Q: The target is a ribosomal protein L7/L12 C-terminal domain-containing protein from Dyella: MDPTLQSWIMAGIAFVSGFMLARSIYRLAKPTSRPAPPRIDDEAVDAAIRANKIIEAIKRYRDRTGCGLKQAKEAVEQRARELGMRR

The starting antibody Fv, numbered sequentially along each chain, is: VH: QVHLVQSGSELKKPGASVKVSCKASGYAFTHLSIKWVRQAPGQGLEWMGWIAGDDGDTAYAQGFTGRFVFSLDTSVDTAFLEISSLKTEDTGIYYCATTVYVRPSGLGRSISLREVWGRGTLVTVSS VL: QSVLTQPPSASGTPGQSVNISCSGSSSNSIRLEVYWYQQLPGTAPKLLIYRNNKRASGVPDRFSGSKSDTSASLAISGLRSEDEADYYCATKDSSTGNYLFGGGTKLTVL

The predicted pose of the binder on its target:
């Protein structure tokens, strides 16, 4: 086998290997999970939760954020757990 | 786009009363909670409490449960702080603030927040 | 009563980083949600950080917050002359909704 051809083949292998490794490192560094919805910080929503007025808390959450009912319900239920309220 | 416009400076004698206003614009007033914060001259910030724009529900911090009253007039989108039996120790700047929730236009973008503050109302209590 | 302790002053040079600390007088006071405020001279406070490490809308990412069991820290990287201000930490007790402010730190940019 020609030594010059062997050198080019090895250079090609090294390049492809380096490219594949770099691509793999990039994919591993990339976040794969969706970010959790941000929680709001609102005294009136929290006060309604502490008073066990969950429907009122959901309404206040929607009024302040403009989000849909499902998102608001999930957010208020999560906040209630953070505040030590059971659901 | 939300703005809070506070009333002008007040000069009072001990024993008098004062009523500071905080007018909101640029958002549905009933969707806001108005927070009150005091700052004495050369001093730090003191949390006073809040009032909900929808039903007037209030909470007062420790130390502000007596002479300090929060109220609303929803017909003019205005919150008020009234201080009775003024003392020289009540001298300071009184701020109102509210939290605004920001929804970015892009799909899948998270809600974030910022606070909007009034410029403050100086209340001076001196003999 | 519990006190949030901040250094009364801090300084840095343009382009450098600075940390401003906030510590409680008991183990329970720093468990709370931590907030950071900037107050430029003659102006109202501006919220920078809420709930320990979340940046408020419009706050540059060179401002960041962190919290441990007993203390919290505001980090400002890439210092600029317009960062010269008073900085306050605050805690919110999520079980009662009560707030407590620290005494403030005057940041000088040299």
């Amino acid at each position: 086998m020609d030594p010059t051809l062997q050198s080019w083949i090895m250079a090609g292998i090294a390049f492809v290997s380096g490219f594949m490794l770099a691509r793999s490192i990039y994919r591993l560094a990339k976040p794969t999970s969706r970010p959790a919805p941000p929680r709001i910080d609102d005294e009136a929503v929290d006060a309604a939760i502490r008073a066990n007025k969950i429907i009122e808390a959901i309404k206040r959450y929607r009024d302040r954020t403009g989000c849909g009912l499902k998102q608001a319900k999930e957010a208020v239920e999560q906040r209630a757990r953070e505040l030590g309220m059971r659901r | 786009q939300v703005h809070l416009v506070q009333s002008g400076s007040e000069l009072k004698k001990p024993g008098a009363s004062v009523k500071v206003s905080c007018k909101a614009s640029g958002y549905a007033f009933t969707h806001l909670s108005i927070k009150w914060v005091r700052q004495a001259p050369g001093q730090g910030l003191e949390w006073m409490g809040w009032i909900a724009g929808d039903d007037g529900d209030t909470a007062y911090a420790q130390g502000f449960t007596g002479r300090f009253v929060f109220s609303l007039d929803t017909s003019v989108d205005t919150a008020f702080l009234e201080i009775s039996s003024l003392k020289t120790e009540d001298t300071g700047i009184y701020y109102c603030a509210t939290t605004v929730y920001v929804r970015p236009s892009g799909l899948g973008r998270s809600i974030s927040l910022r606070e909007v503050w009034g410029r403050g109302t100086l209340v001076t209590v001196s003999s | 009563q519990s006190v949030l302790t901040q250094p009364p002053s801090a300084s840095g040079t343009p382009g450098q980083s600075v940390n401003i600390s906030c510590s409680g007088s008991s183990s329970n006071s720093i468990r709370l949600e931590v907030y950071w405020y900037q107050q430029l001279p003659g102006t109202a406070p501006k919220l920078l950080i809420y709930r320990n490490n979340k940046r408020a809308s419009g706050v540059p990412d060179r401002f960041s917050g962190s919290k441990s069991d007993t203390s919290a820290s505001l980090a400002i990287s890439g210092l600029r002359s317009e960062d010269e201000a008073d900085y306050y930490c605050a805690t919110k007790d999520s079980s009662t909704g009560n707030y407590l402010f620290g005494g403030g730190t005057k940041l000088t940019v040299l």

A: All structures and outcomes here are computational predictions, not measurements.

Q: The first mutant combines heavy-chain p.His31Lys, p.Ala52Leu and p.Ile111Tyr. His31 in CDR-H1 packs on target Asp63 and hydrogen-bonds to its backbone, Ala52 in CDR-H2 grazes target Ala44 and Arg60, and Ile111 in CDR-H3 rests on target Pro38 and Thr65. Do these changes bring stronger binding than the starting design's?

A: Yes, much stronger binding is predicted, and all three carry forward. Lys31 packs on target Asp63 and makes a backbone hydrogen bond to Arg64. Leu52 packs on target Ala44 and Arg60, and Tyr111 on Pro38. Heavy-chain Asp54 and Asp57 gain salt bridges to target Lys59 and Arg60, though heavy-chain Asp55 loses its bridge. Fuller packing may help, but no single change can be credited.

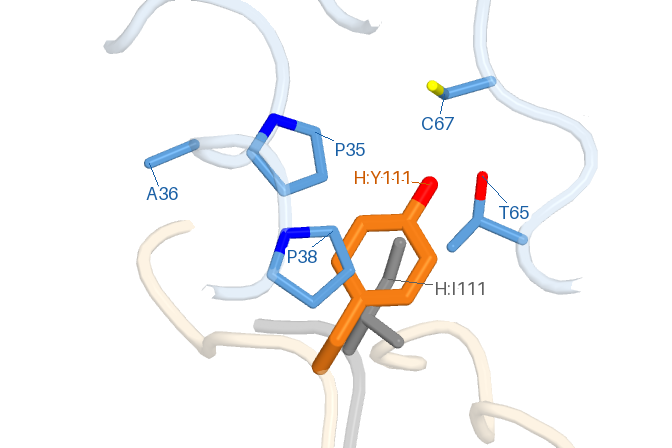
Heavy-chain p.Ile111Tyr near target Pro35, Pro38, Thr65 and Cys67, with the old side chain gray, the new one orange and target residues blue. Here and below, any dashes link polar atoms that lie close in one sampled model; the text follows the consensus of the predictions, so the two can differ.

Q: Heavy-chain Asp54 bridges to target Lys59 while lying near the acidic Glu56 and Asp63. Does the p.Asp54Glu mutant outperform the best design so far?

A: No, it is predicted to underperform. Glutamate keeps the bridge and remains near target Asp63. Its extra length may bring flexibility without an additional partner.

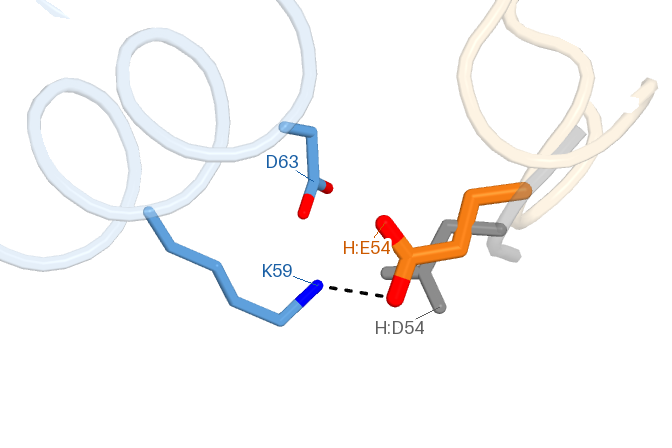
Heavy-chain p.Asp54Glu with target Lys59 and Asp63.

Q: Heavy-chain Arg103 hydrogen-bonds to the backbone of target Gly66. Light-chain Arg51 in CDR-L2 packs on target Arg39 and Asp41 and bridges to Glu82, while light-chain Gly97 in CDR-L3 skims target Arg50. Would heavy-chain p.Arg103Lys with light-chain p.Arg51Tyr and p.Gly97Tyr make the binder better?

A: Probably not; it looks unchanged, so none is kept. Lys103 has no stable contact, Tyr51 hydrogen-bonds to the backbone of target Arg39 and Asp41, and Tyr97 packs on target Arg50. Gains and losses may cancel.

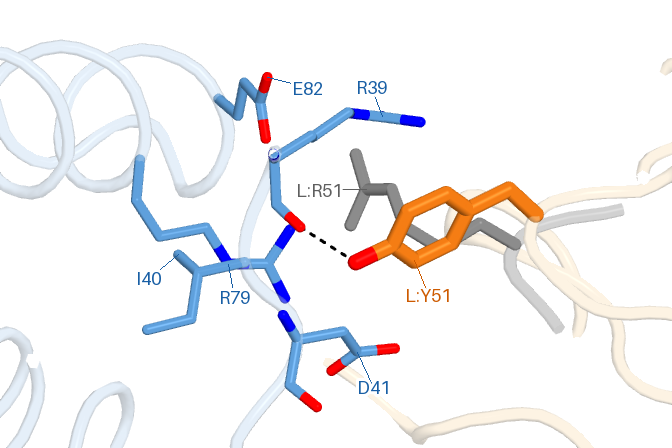
Light-chain p.Arg51Tyr with target Arg39, Asp41, Arg79 and Glu82.

Q: Heavy-chain Tyr101 in CDR-H3 packs on target Pro38, Arg64 and Thr65 and hydrogen-bonds to the backbone of Arg39 and Asp41. What happens to binding with p.Tyr101Arg?

A: It probably deteriorates sharply. Arg101 packs only on target Ile40, and heavy-chain Tyr27 and Lys31 lose contacts with target Asp63. A flexible, positive side chain likely suits this partly nonpolar site beside target Arg64 poorly.

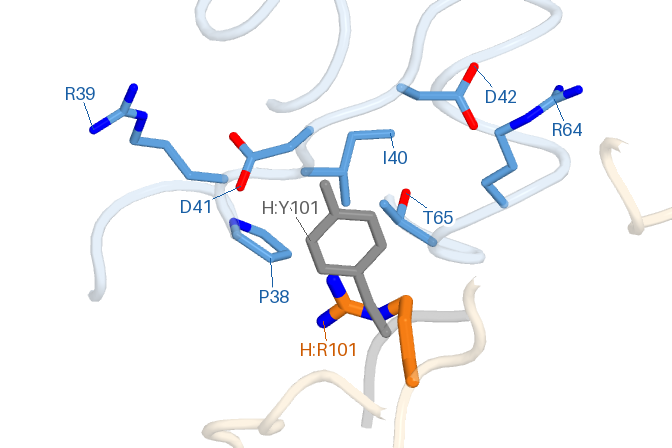
Heavy-chain p.Tyr101Arg with target Pro38 through Asp42, Arg64 and Thr65.

Q: Besides that tyrosine, heavy-chain Trp50 covers target Glu43, Ala44 and Ala47, and heavy-chain Leu113 packs on target Asp41. Do heavy-chain p.Trp50Gly, p.Tyr101Leu and p.Leu113Thr together strengthen binding?

A: No; predicted binding matches the best design so far, which stays. Gly50 has no lasting contact, Thr113 only brushes target Asp41, and Leu101 packs on target Ile40 and Arg64. The pose shifts, bringing heavy-chain Leu52 onto target Glu43, which may offset the missing tryptophan.

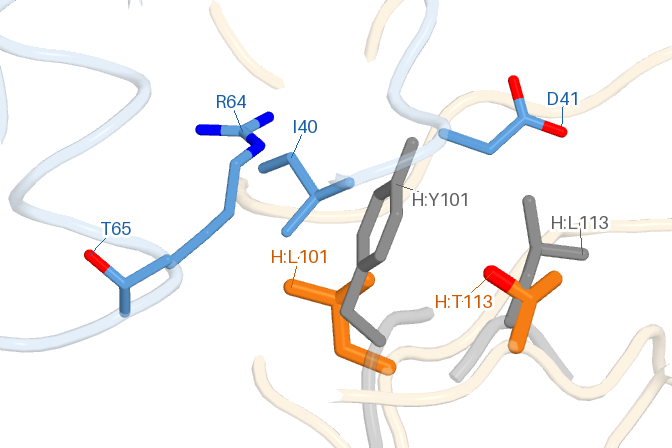
Heavy-chain p.Tyr101Leu and p.Leu113Thr with target Ile40, Asp41, Arg64 and Thr65.

Q: Heavy-chain Pro104 packs on target Pro35, and light-chain framework Tyr50, next to Arg51, hardly reaches target Asp41. Does a mutant with heavy-chain p.Pro104Gly and light-chain p.Tyr50Trp and p.Arg51Thr outperform the best design so far?

A: No, it underperforms in the prediction. Trp50 and Thr51 both pack on target Arg39, but the bridge to Glu82 goes. Gly104 loses its contact, and heavy-chain Arg103 its hydrogen bond to target Gly66. Replacing rigid proline with glycine may loosen CDR-H3, though the changes cannot be separated.

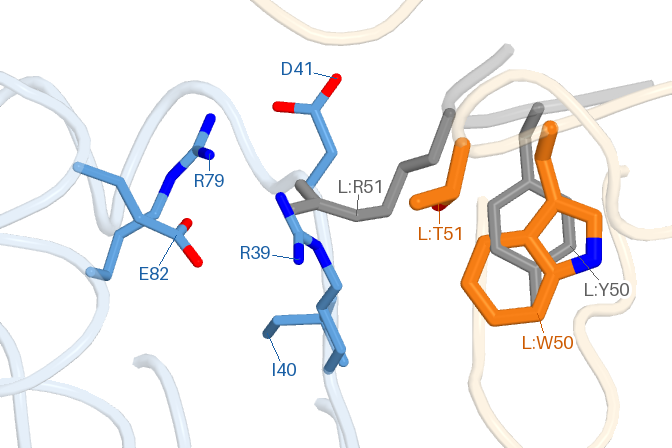
Light-chain p.Arg51Thr and p.Tyr50Trp with target Arg39, Asp41, Arg79 and Glu82.

Q: Light-chain Lys92 in CDR-L3 bridges to target Asp46 but sits near the positive Arg79. Would p.Lys92Tyr make the binder better?

A: Probably, yes, and it joins the best design so far. Tyr92 packs on target Asp41 and hydrogen-bonds to Asp46. Heavy-chain Asp55 regains its bridge to target Arg60, and heavy-chain Tyr111 reaches target Cys67. Tyrosine plausibly keeps a polar link while adding packing and removing charge repulsion.

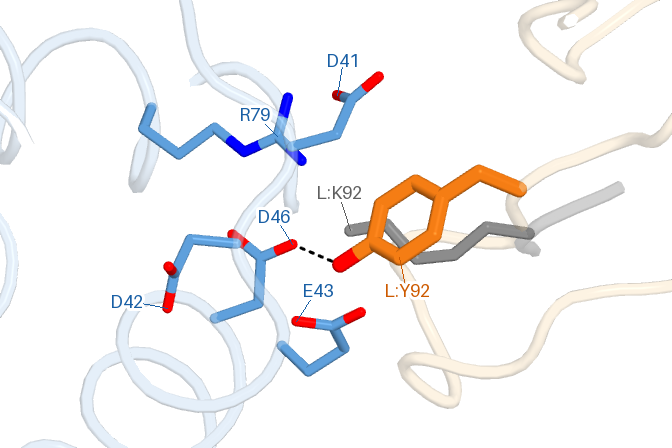
Light-chain p.Lys92Tyr with target Asp41, Glu43, Asp46 and Arg79.

Q: Light-chain Gly97 now lies just within reach of target Glu43 and Arg50. What happens to binding with p.Gly97Lys?

A: It probably deteriorates severely. No reliable pose emerges, so contacts cannot explain it. A positive charge near target Arg50 is one possible cause.

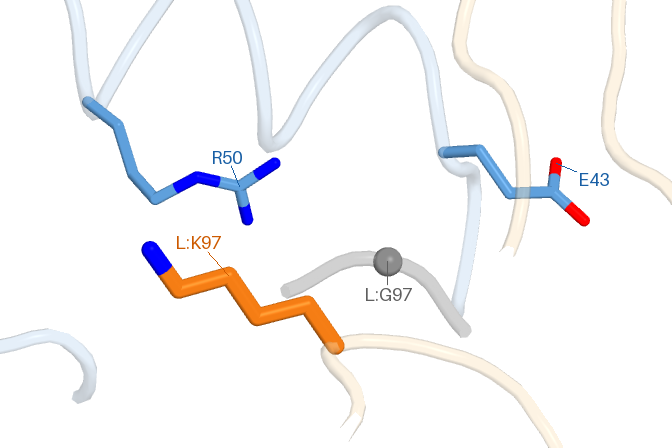
Light-chain p.Gly97Lys with target Glu43 and Arg50.

Q: Heavy-chain Ser33 in CDR-H1 lightly touches target Glu43, Ala44 and Arg64. Does p.Ser33Arg bring stronger binding?

A: No, predicted binding weakens greatly. Arg33 bridges to target Asp42 and Glu43, but approaches the like-charged Arg64. Heavy-chain Lys31 loses its hydrogen bond to that arginine, and heavy-chain Lys35 stops packing on target Glu43. Crowding and repulsion seem to outweigh the new bridges.

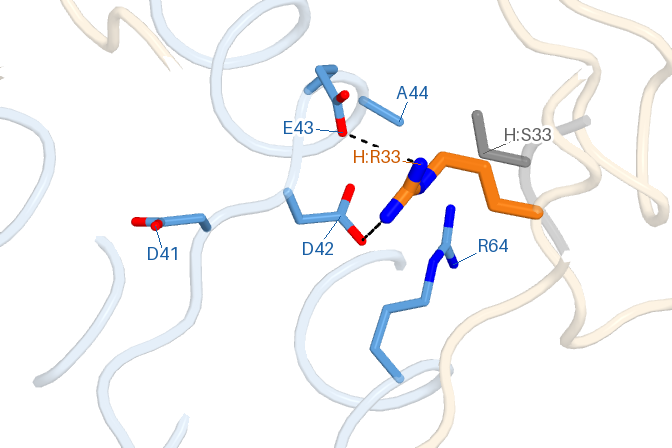
Heavy-chain p.Ser33Arg with target Asp42, Glu43, Ala44 and Arg64.

Q: Heavy-chain Leu107 has no regular target contact, light-chain Arg51 now bridges to target Asp41, and light-chain Tyr92 engages target Asp41 and Asp46. Does combining heavy-chain p.Leu107Ile with light-chain p.Arg51Tyr and p.Tyr92His outperform the best design so far?

A: No, it is expected to underperform. Ile107 stays clear of the target, Tyr51 again bonds to the backbone of target Arg39 and Asp41, and His92 bonds to target Asp41 and Glu43 instead of Asp46. Contacts that arrived with Tyr92 disappear, so its replacement may be responsible, although it is not isolated.

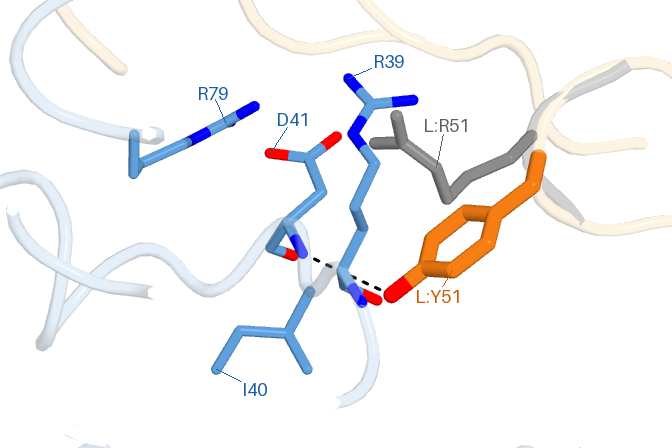
Light-chain p.Arg51Tyr with target Arg39, Ile40, Asp41 and Arg79.

Q: Back at light-chain Gly97, on the fringe of target Glu43 and Arg50, would p.Gly97Trp make the binder better?

A: Probably not; it looks far worse. Trp97 packs on target Arg50, but light-chain Ser94 and Ser95 lose their backbone hydrogen bonds to it. The indole may disturb that arrangement. Bulk alone is an incomplete explanation, since tyrosine here was tolerated alongside other changes in an earlier background.

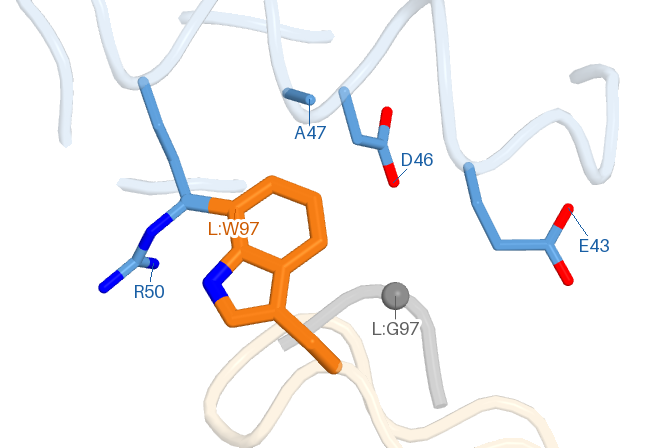
Light-chain p.Gly97Trp with target Glu43, Asp46, Ala47 and Arg50.

Q: Heavy-chain Tyr27 in CDR-H1 hydrogen-bonds to the backbone of target Asp63. What happens to binding with p.Tyr27Phe?

A: It probably stays level, and tyrosine is retained. Without the hydroxyl, Phe27 only grazes target Asp63, while light-chain Tyr92 and Tyr99 gain packing on target Glu43. The hydrogen bond appears dispensable or readily compensated.

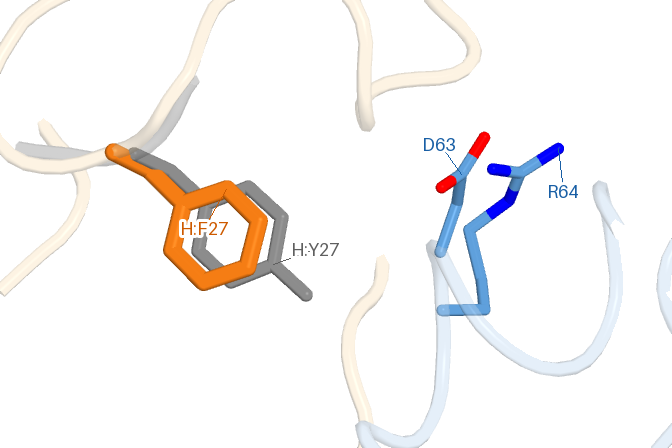
Heavy-chain p.Tyr27Phe with target Asp63 and Arg64.

Q: Heavy-chain Lys31 packs on target Asp63 and has a backbone hydrogen bond to Arg64. Does p.Lys31Asp bring stronger binding?

A: No, far weaker binding is predicted, with no trustworthy pose to inspect. Aspartate would face the like charge of target Asp63, a likely repulsion that lysine and histidine avoid.

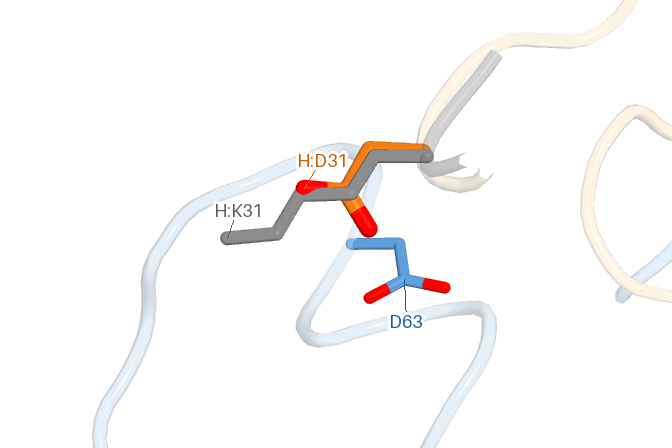
Heavy-chain p.Lys31Asp with target Asp63.

Q: In the heavy chain, Thr99 brushes target Arg64, Tyr101 packs on target Pro38, Ile40 and Thr65, and Tyr111 covers target Pro35, Pro38, Thr65 and Cys67. Does a mutant with p.Thr99Phe, p.Tyr101Ala and p.Tyr111Phe outperform the best design so far?

A: No, it is predicted to underperform badly, in a shifted pose. Phe99 reaches target Ile40, and Phe111 packs on target Pro37, Pro38 and Cys67. Ala101 keeps a backbone bond to target Arg64 but packs only on Thr65. Lost bulk at 101 may matter, though any of the changes could contribute.

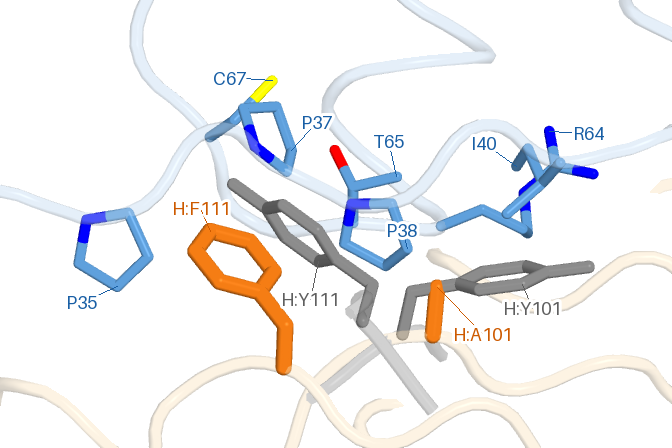
Heavy-chain p.Tyr111Phe and p.Tyr101Ala with target Pro35, Pro38, Ile40, Thr65 and Cys67.

Q: Light-chain Ser94 in CDR-L3 makes a backbone hydrogen bond to target Arg50. Would p.Ser94Leu make the binder better?

A: Probably not; it looks much worse. Leu94 keeps that bond, yet heavy-chain Asp55 loses target Arg60 and heavy-chain Tyr111 loses target Cys67. The local contacts do not explain so large a drop.

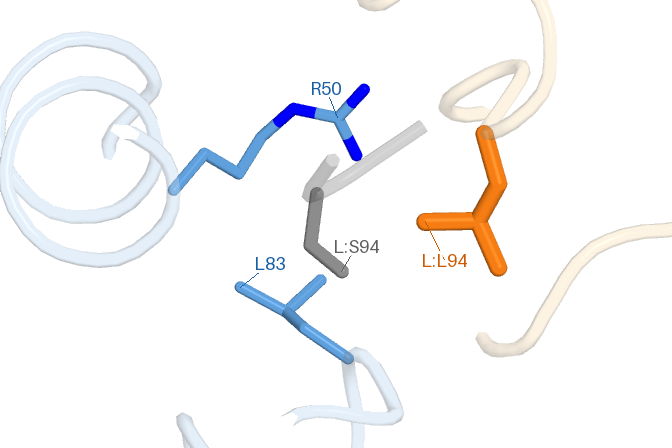
Light-chain p.Ser94Leu with target Arg50 and Leu83.

Q: Which design is best overall?

A: The seventh mutant, carrying heavy-chain p.His31Lys, p.Ala52Leu and p.Ile111Tyr plus light-chain p.Lys92Tyr. It is predicted to bind far better than the start, with a confidently modelled interface. Its sequence is: VH: QVHLVQSGSELKKPGASVKVSCKASGYAFTKLSIKWVRQAPGQGLEWMGWILGDDGDTAYAQGFTGRFVFSLDTSVDTAFLEISSLKTEDTGIYYCATTVYVRPSGLGRSYSLREVWGRGTLVTVSS VL: QSVLTQPPSASGTPGQSVNISCSGSSSNSIRLEVYWYQQLPGTAPKLLIYRNNKRASGVPDRFSGSKSDTSASLAISGLRSEDEADYYCATYDSSTGNYLFGGGTKLTVL

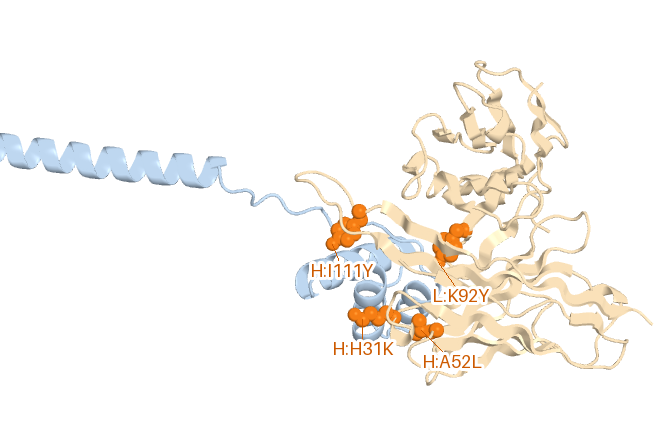
The final complex, with the target pale blue, the binder pale orange and side chains that differ from the start as orange spheres.

Q: What does this target want from a binder?

A: The predictions favor large, uncharged side chains against the target's proline-rich loop and nearby Thr65 and Cys67, as heavy-chain Tyr101 and Tyr111 provide. They favor tyrosine at light-chain 92, packing on target Asp41 and hydrogen-bonding to Asp46. Heavy-chain Lys31 and Leu52, which arrived together with Tyr111, rest on target Asp63 and on Ala44 and Arg60, respectively. Heavy-chain aspartates 54, 55 and 57 complement target Lys59 and Arg60, with aspartate preferred over glutamate at 54.

Small residues look safest at heavy-chain 33 and light-chain 94 and 97, with light-chain Ser94 and Ser95 holding target Arg50 through backbone bonds. The predictions disfavor aspartate at heavy-chain 31, arginine at heavy-chain 33 or 101, leucine at light-chain 94, and lysine or tryptophan at light-chain 97. A new salt bridge or packing contact seems worth little here when it disturbs the contacts around it.